User: Here are a target and a starting nanobody.

Target, a universal stress protein from Desulfosarcinaceae: MKKIKKILAACDLSAYTGDVLDTAIGLADSLDAGLLVINVINQRDMDSMQKALEKIAFGYENVPISLAQHRADMESERLQSLREAIARAGGADRECDYLIKIGDPFQVIVEVIDQEQADLVVIGTKGRSNLSDVLQGSIAERLFRRCPVPLLSVRISGRGGHSTD

Nanobody: QVQLVESGGGLVQPGGSLRLSCAASGSISRFMTVGWYRQAPGEQRESVASMASNGRIDYADSVKGRFTISRDNAKNTVALQMNSLKPEDTAVYYCHALALVDGVYRDYWGQGTQVTVSS

Modelled complex:
Amino acid sequence: MKKIKKILAACDLSAYTGDVLDTAIGLADSLDAGLLVINVINQRDMDSMQKALEKIAFGYENVPISLAQHRADMESERLQSLREAIARAGGADRECDYLIKIGDPFQVIVEVIDQEQADLVVIGTKGRSNLSDVLQGSIAERLFRRCPVPLLSVRISGRGGHSTD
Amino acid sequence: QVQLVESGGGLVQPGGSLRLSCAASGSISRFMTVGWYRQAPGEQRESVASMASNGRIDYADSVKGRFTISRDNAKNTVALQMNSLKPEDTAVYYCHALALVDGVYRDYWGQGTQVTVSS
């Protein structure tokens, strides 16, 4: 197995993101590896937002609507949420790289693995899978079958938070 | 790539003032934000003050009204004026920048400077 120099952690900013990041940070520290954290804005969610904004602009004459500004706001919000989640998982003093991408989550993650030369991917076994219009659970399943590099799947605990046990 | 160097820390009595300065090297195309974080022993590093590229400034509630962040573009520096210092302000203070480099967001940190507020 070649040396692991860069770990890609894929986070959906759900309640399970903390478990994923705790594992990814621990591995990155243990292996002295770089950590790249990605959140993918599902293209379906972006398209739905665009439709909603177009309805508002059409129905309210004096509301200035900019799709570019809303994309920037979403990106900024996601980036802030990722940085806060890293800090909560004990990585606040760590230099991390972040990516916010728009697209099909499975396809984007596979592309980023190649573009960023990731050696290991860390994901959760669950995400927003309880949201019937999003296939987050199926993304983990697709990566399990088709990830081009080693994949570590973090089992989501039943507690959903910090354990003192 | 980006280098951040802090100065101005030290020992000060309660109610006193300090001015921290951070010199930034300019290898990145732009900063998204610049600012200051602090970390007391046994605690998580927390944001103190930040300034976005559009000039928007945010302060932690605990320092608002006492601390002022400023930027000198000609000197490529960021400063934190700390007035009415309290013992709970004792921490290592870190200069921070968030940059977009080749499509990737990255945090940059200085080495830190100790601020101690004690009688």
């Amino acid at each position: 197995m070649k040396k692991i120099k860069k770990i890609l952690a894929a986070c959906d900013l759900s309640a399970y993101t903390g478990d994923v990041l705790d594992t990814a940070i621990g591995l990155a520290d243990s292996l002295d590896a770089g950590l790249l954290v990605i959140n993918v804005i599902n293209q379906r969610d972006m398209d739905s937002m665009q439709k909603a904004l177009e309805k508002i602009a059409f129905g309210y004459e004096n509301v200035p609507i900019s799709l570019a500004q809303h994309r920037a706001d979403m990106e900024s919000e996601r980036l802030q949420s990722l940085r806060e989640a890293i800090a909560r998982a004990g990585g606040a003093d760590r230099e991390c790289d972040y990516l916010i991408k728009i697209g099909d989550p499975f396809q984007v993650i596979v592309e980023v693995i190649d573009q960023e030369q990731a050696d290991l991917v860390v994901i959760g076994t669950k995400g927003r899978s309880n949201l019937s219009d999003v296939l987050q659970g199926s993304i983990a399943e697709r990566l399990f079958r088709r990830c081009p590099v080693p994949l570590l799947s973090v089992r989501i605990s039943g507690r959903g938070g910090h354990s003192t046990d | 790539q980006v280098q951040l160097v802090e100065s101005g820390g030290g020992l000060v009595q309660p109610g006193g003032s300090l001015r921290l300065s951070c010199a930034a090297s300019g290898s990145i195309s732009r900063f998204m934000t610049v600012g200051w974080y602090r970390q007391a022993p046994g605690e998580q590093r927390e944001s103190v003050a930040s300034m976005a590229s559009n000039g928007r400034i945010d302060y932690a509630d605990s320092v608002k009204g006492r601390f002022t962040i400023s930027r000198d573009n000609a000197k490529n520096t960021v400063a934190l004026q700390m007035n009415s210092l309290k013992p709970e302000d004792t921490a290592v203070y870190y200069c921070h920048a968030l940059a977009l480099v080749d499509g990737v967001y990255r945090d940059y940190w200085g080495q830190g400077t100790q601020v101690t507020v004690s009688s």

Where do they meet?

Advisor: The site spans a target helix bearing Glu75, Leu79 and Arg83, a loop around Asp93, and a strand from Cys96 to Leu99. The nanobody's CDR3 loop lies along that strand. Numbering is sequential along each chain, without an antibody scheme. All structures and binding verdicts here come from computation, not experiment.

User: What happens when the nanobody's alanine 52 goes to serine and tyrosine 105 to tryptophan?

Advisor: This mutant is predicted to be helpful and becomes the parent sequence, the baseline for further mutations. Position 52, in CDR2, makes no steady contact either way. In CDR3, Trp105 keeps tyrosine's bonds to target Glu75 and Tyr98, trading packing on Ile100 for Glu75. The nanobody shifts, adding a salt bridge to Glu75 but losing hydrogen bonds to Arg83. Neither mutation can be credited alone.

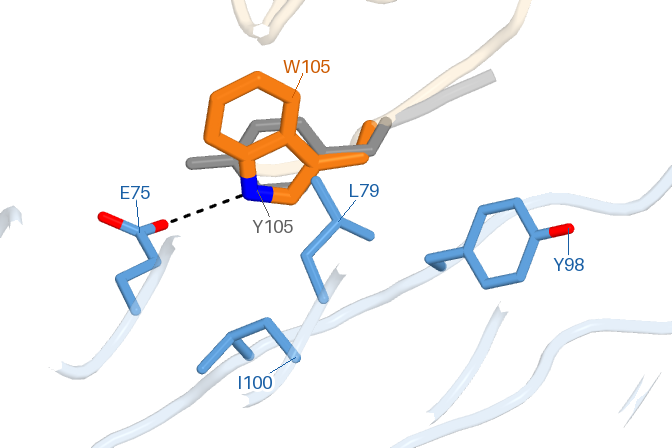
Tyrosine 105 (gray) to tryptophan (orange), with target Glu75, Leu79, Tyr98 and Ile100 in blue. These views use one predicted model apiece and draw its polar contacts as dashes; some don't hold up in repeat predictions, and the text doesn't count them.

User: And leucine 98 to serine with valine 104 to phenylalanine?

Advisor: The pair is expected to reduce affinity sharply, so the parent sequence stays. These CDR3 residues pack on target Leu79 and Arg83, and on Asp97 and Leu99, respectively. The mutant has no reliable docked structure; lost hydrophobic cover or a crowding ring could be responsible.

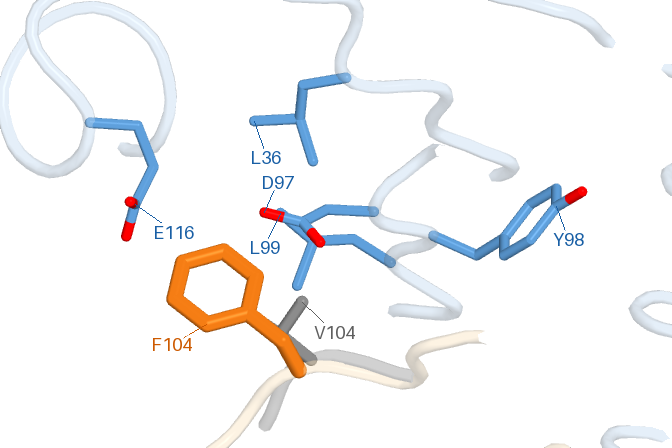
Valine 104 to phenylalanine, near target Leu36, Asp97, Leu99 and Glu116.

User: What about valine 104 to methionine and tryptophan 105 to asparagine?

Advisor: By the model, this mutant is more likely to bind, and both mutations carry forward. Met104 keeps valine's contacts and, being longer, also reaches target Leu36 and Glu116. Asn105 gives up Glu75 but retains Leu79 and the backbone pairing with Tyr98, adding a side-chain hydrogen bond to that backbone. The nanobody also repositions, so the credit is hard to divide.

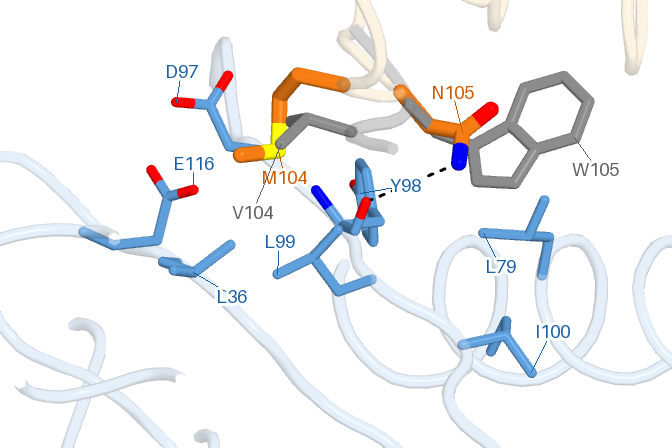
Valine 104 to methionine and tryptophan 105 to asparagine, with target Leu36, Leu79, Tyr98 and Glu116.

User: How does methionine 104 to isoleucine fare?

Advisor: It is predicted to be harmful, and methionine stays. Isoleucine touches only target Asp97, losing Leu36, Leu99 and Glu116 despite some gains elsewhere. Hydrophobicity alone seems insufficient: this patch probably suits a long, flexible side chain over a branched one.

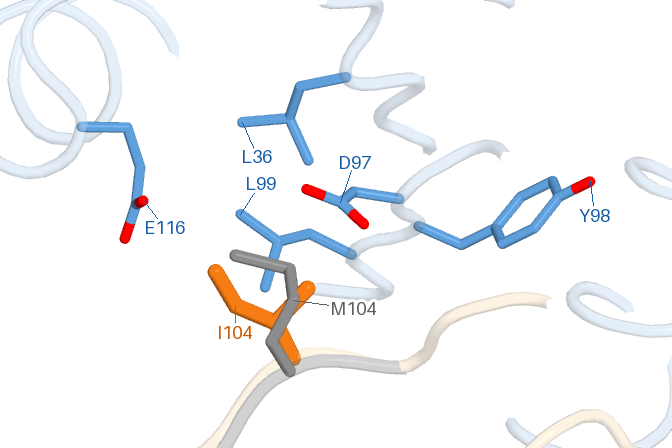
Methionine 104 to isoleucine, beside target Leu36, Asp97, Leu99 and Glu116.

User: And asparagine 105 to tyrosine?

Advisor: The model makes this mutant far less likely to bind, so asparagine remains. Tyrosine preserves packing on target Leu79 and Tyr98 and the backbone pairing, but loses the side-chain bond to Tyr98's backbone. Nanobody Met32 and Asp58 also lose helix contacts. Although tyrosine is the starting residue, a small amide apparently fits the current arrangement better.

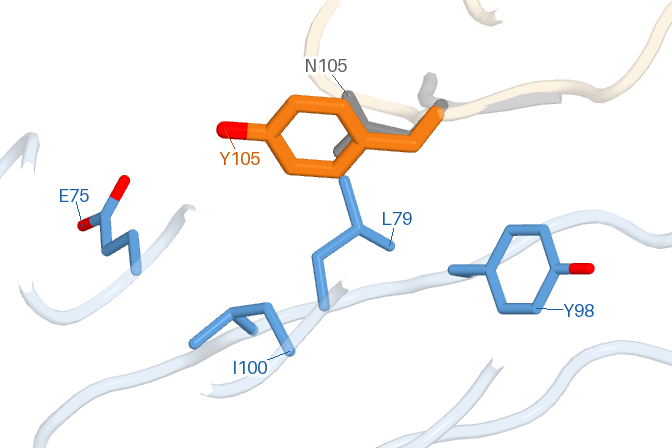
Asparagine 105 to tyrosine, near target Glu75, Leu79, Tyr98 and Ile100.

User: What do methionine 104 to asparagine and aspartate 107 to lysine do?

Advisor: Expected affinity drops steeply, and neither is kept. In the parent sequence, CDR3's Asp107 forms a salt bridge with target Arg83 and hydrogen bonds with Tyr98 and the Cys96 backbone. Lysine would put positive charge by that arginine, while Asn104 would shorten methionine's hydrophobic reach. Either could explain why no dependable complex emerges.

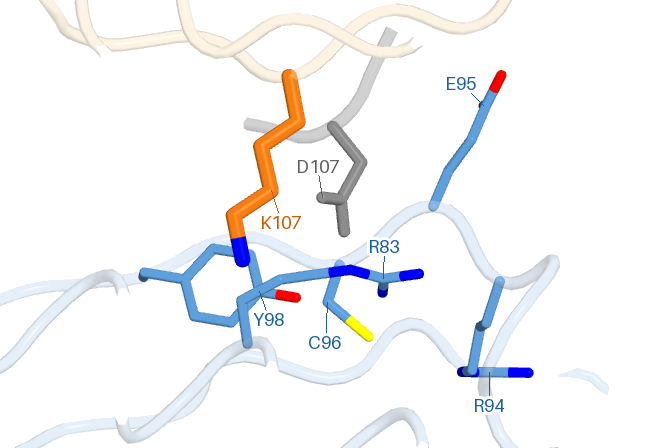
Aspartate 107 to lysine, overlaid on the parent's pose near target Arg83, Cys96 and Tyr98.

User: What about serine 52 to tyrosine?

Advisor: It is predicted to be harmless but no improvement, so serine stays. Serine only grazes target Ser76 and Gln80, whereas tyrosine packs against both and Glu77. Nanobody Arg56 gains a salt bridge to Glu77, but Tyr37 and Asp58 lose hydrogen bonds, perhaps cancelling the gains.

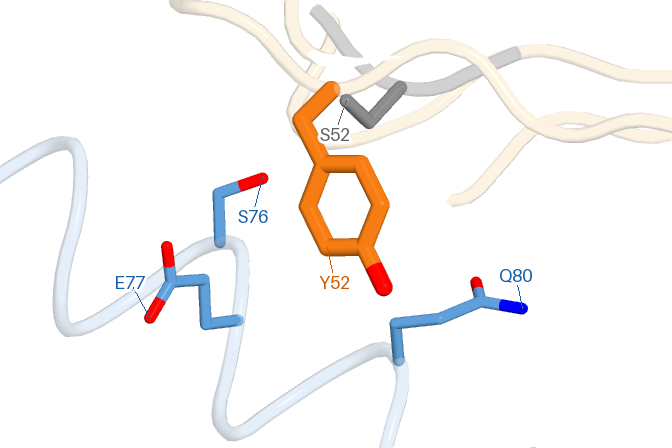
Serine 52 to tyrosine, against target Ser76, Glu77 and Gln80.

User: And asparagine 54 to aspartate with aspartate 107 to asparagine?

Advisor: Together they are predicted to be very harmful and are dropped. The model cannot place this mutant with confidence. CDR2's Asn54 just brushes target Asp73, which an aspartate might repel, and Asn107 lacks the charge for the Arg83 salt bridge. Their effects cannot be separated.

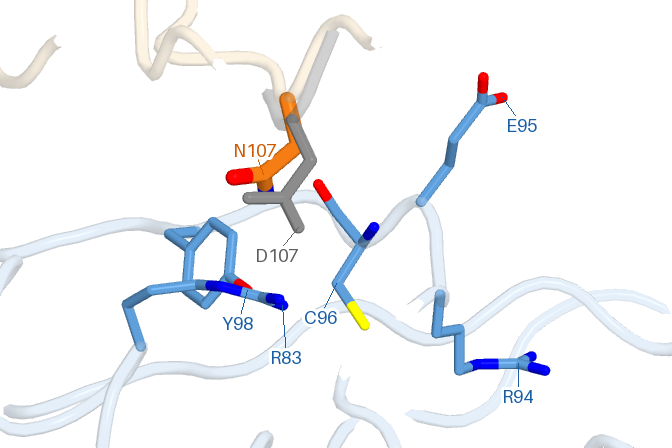
Aspartate 107 to asparagine, superimposed on the parent's pose by target Arg83, Cys96 and Tyr98.

User: How about leucine 98 to proline and aspartate 107 to tyrosine?

Advisor: This mutant is much less likely to bind, by the model, and the parent sequence stands. Its docking is uncertain. Proline could distort CDR3 where leucine rests on target Leu79 and Tyr98, and tyrosine replaces the charged partner of Arg83 with a bulky, neutral ring.

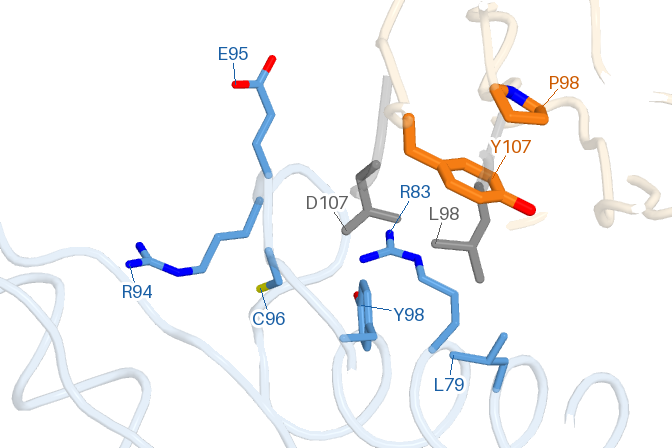
Leucine 98 to proline and aspartate 107 to tyrosine, laid onto the parent's pose with target Leu79, Arg83 and Tyr98.

User: What follows from arginine 56 to lysine and leucine 98 to arginine?

Advisor: They are expected to reduce affinity greatly and are not retained. No trustworthy complex is found. CDR2's Arg56 has no stable contact in this parent sequence, so suspicion leans toward Arg98, which would bring charge onto target Leu79 and Tyr98, near Arg83.

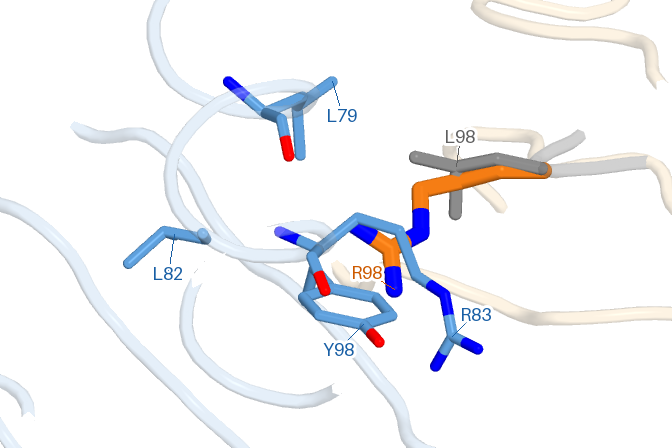
Leucine 98 to arginine, overlaid on the parent's pose near target Leu79, Arg83 and Tyr98.

User: And arginine 106 to tyrosine?

Advisor: The mutation is predicted to be strongly harmful, so arginine stays. This CDR3 residue forms a salt bridge with target Asp97, and with tyrosine there the model finds no convincing placement. As the only mutation, it suggests that the charge pair matters, though the ring may also fit poorly.

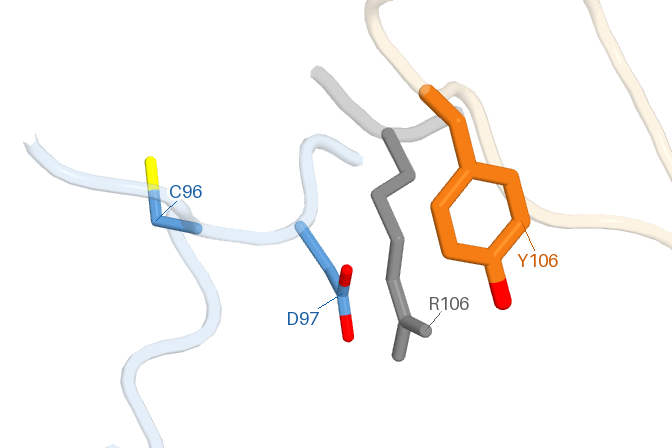
Arginine 106 to tyrosine, beside target Cys96 and Asp97.

User: What about asparagine 105 to methionine with aspartate 107 to histidine?

Advisor: Binding becomes far less likely, by the model, and both are discarded. No firm docked structure results. Methionine cannot reproduce asparagine's side-chain bond to the target's Tyr98 backbone, and histidine offers Arg83 no negative charge; either may contribute.

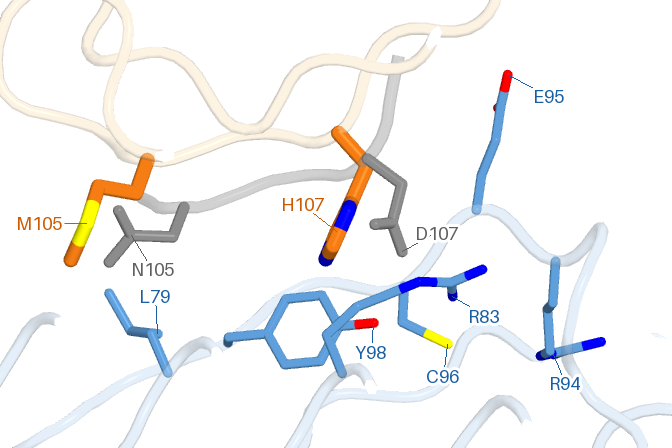
Asparagine 105 to methionine and aspartate 107 to histidine, placed on the parent's pose with target Leu79, Arg83 and Tyr98.

User: How does asparagine 54 to serine do?

Advisor: It is expected to enhance affinity and joins the parent sequence. Where asparagine skims target Asp73, serine packs on Asp73 and Glu77 and hydrogen bonds to Glu77. Nanobody Thr33, Tyr37 and Ser50 gain contacts too. The small hydroxyl side chain plausibly lets CDR2 settle closer to the acidic helix.

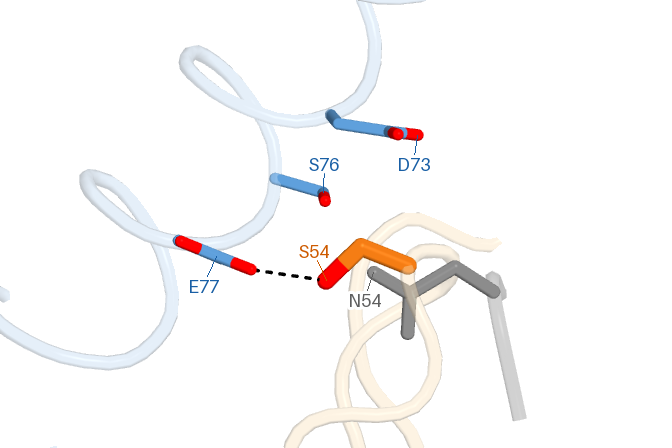
Asparagine 54 to serine, with target Asp73, Ser76 and Glu77.

User: And isoleucine 57 to valine with aspartate 58 to serine?

Advisor: Expected affinity is essentially unchanged, and the parent sequence is kept. In CDR2, position 57 loses a marginal contact with target Gln80. Ser58 replaces an awkward like-charge approach to Glu84 with a hydrogen bond, but gives up aspartate's bond to Gln80. Elsewhere, new bonds to target Ser76 may offset nanobody Ser50's lost bond to Glu84.

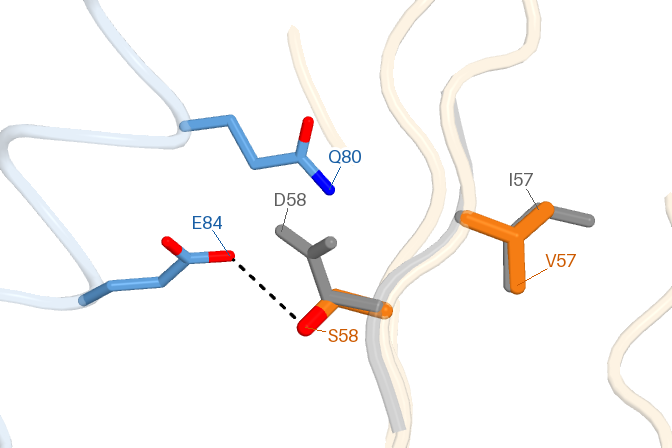
Isoleucine 57 to valine and aspartate 58 to serine, near target Gln80 and Glu84.

User: What about leucine 98 to threonine and arginine 106 to serine?

Advisor: The pair is predicted to be severely harmful and is left out. Thr98 touches target Arg83 instead of Leu79 and Tyr98, and Ser106 offers Asp97 a hydrogen bond in place of a salt bridge. Nanobody Asn105 also loses its side-chain bond to Tyr98's backbone. CDR3's grip probably loosens at several points.

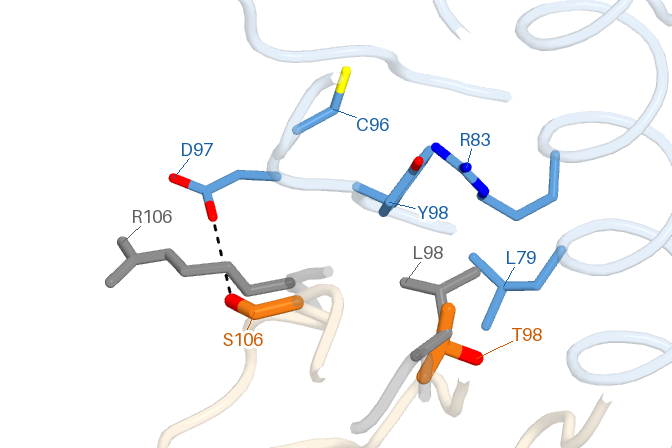
Leucine 98 to threonine and arginine 106 to serine, with target Leu79, Arg83, Asp97 and Tyr98.

User: Which design is best overall?

Advisor: The one carrying Ser52, Ser54, Met104 and Asn105. It has a confidently modelled interface and is predicted to be far more likely to bind than the starting nanobody.

Its sequence: QVQLVESGGGLVQPGGSLRLSCAASGSISRFMTVGWYRQAPGEQRESVASMSSSGRIDYADSVKGRFTISRDNAKNTVALQMNSLKPEDTAVYYCHALALVDGMNRDYWGQGTQVTVSS

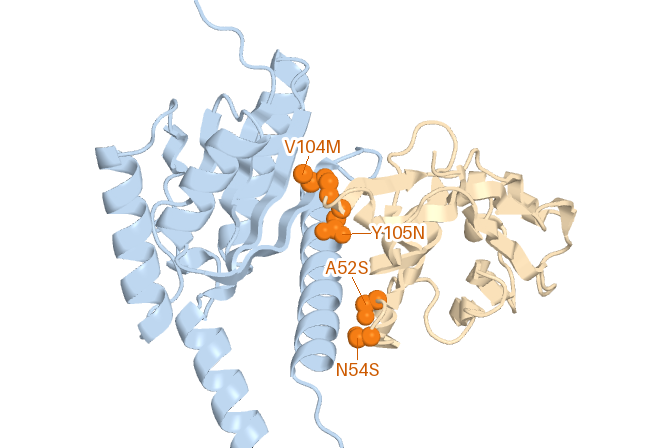
The whole final complex, target pale blue and nanobody pale orange, with side chains that differ from the start as orange spheres.

User: What does this target want from a binder?

Advisor: The predictions favor a CDR3 that pairs with the backbone at target Cys96 and Tyr98. They prefer a long, flexible hydrophobic residue at nanobody position 104, reaching target Leu36 and Leu99, and a small amide at 105 for the Tyr98 backbone. Nanobody Arg106 supplies positive charge for target Asp97, Asp107 supplies negative charge for Arg83, and Leu98 covers target Leu79 and Tyr98. The evidence for positions 98 and 107 is less direct, since both change only alongside other mutations.

Along the helix, the predictions favor a small hydrogen-bond donor at nanobody position 54 for target Glu77, while 52, 57 and 58 tolerate the substitutions tried. They argue against isoleucine at 104, tyrosine at 105 or 106, and combinations that remove Leu98's packing or either CDR3 salt bridge.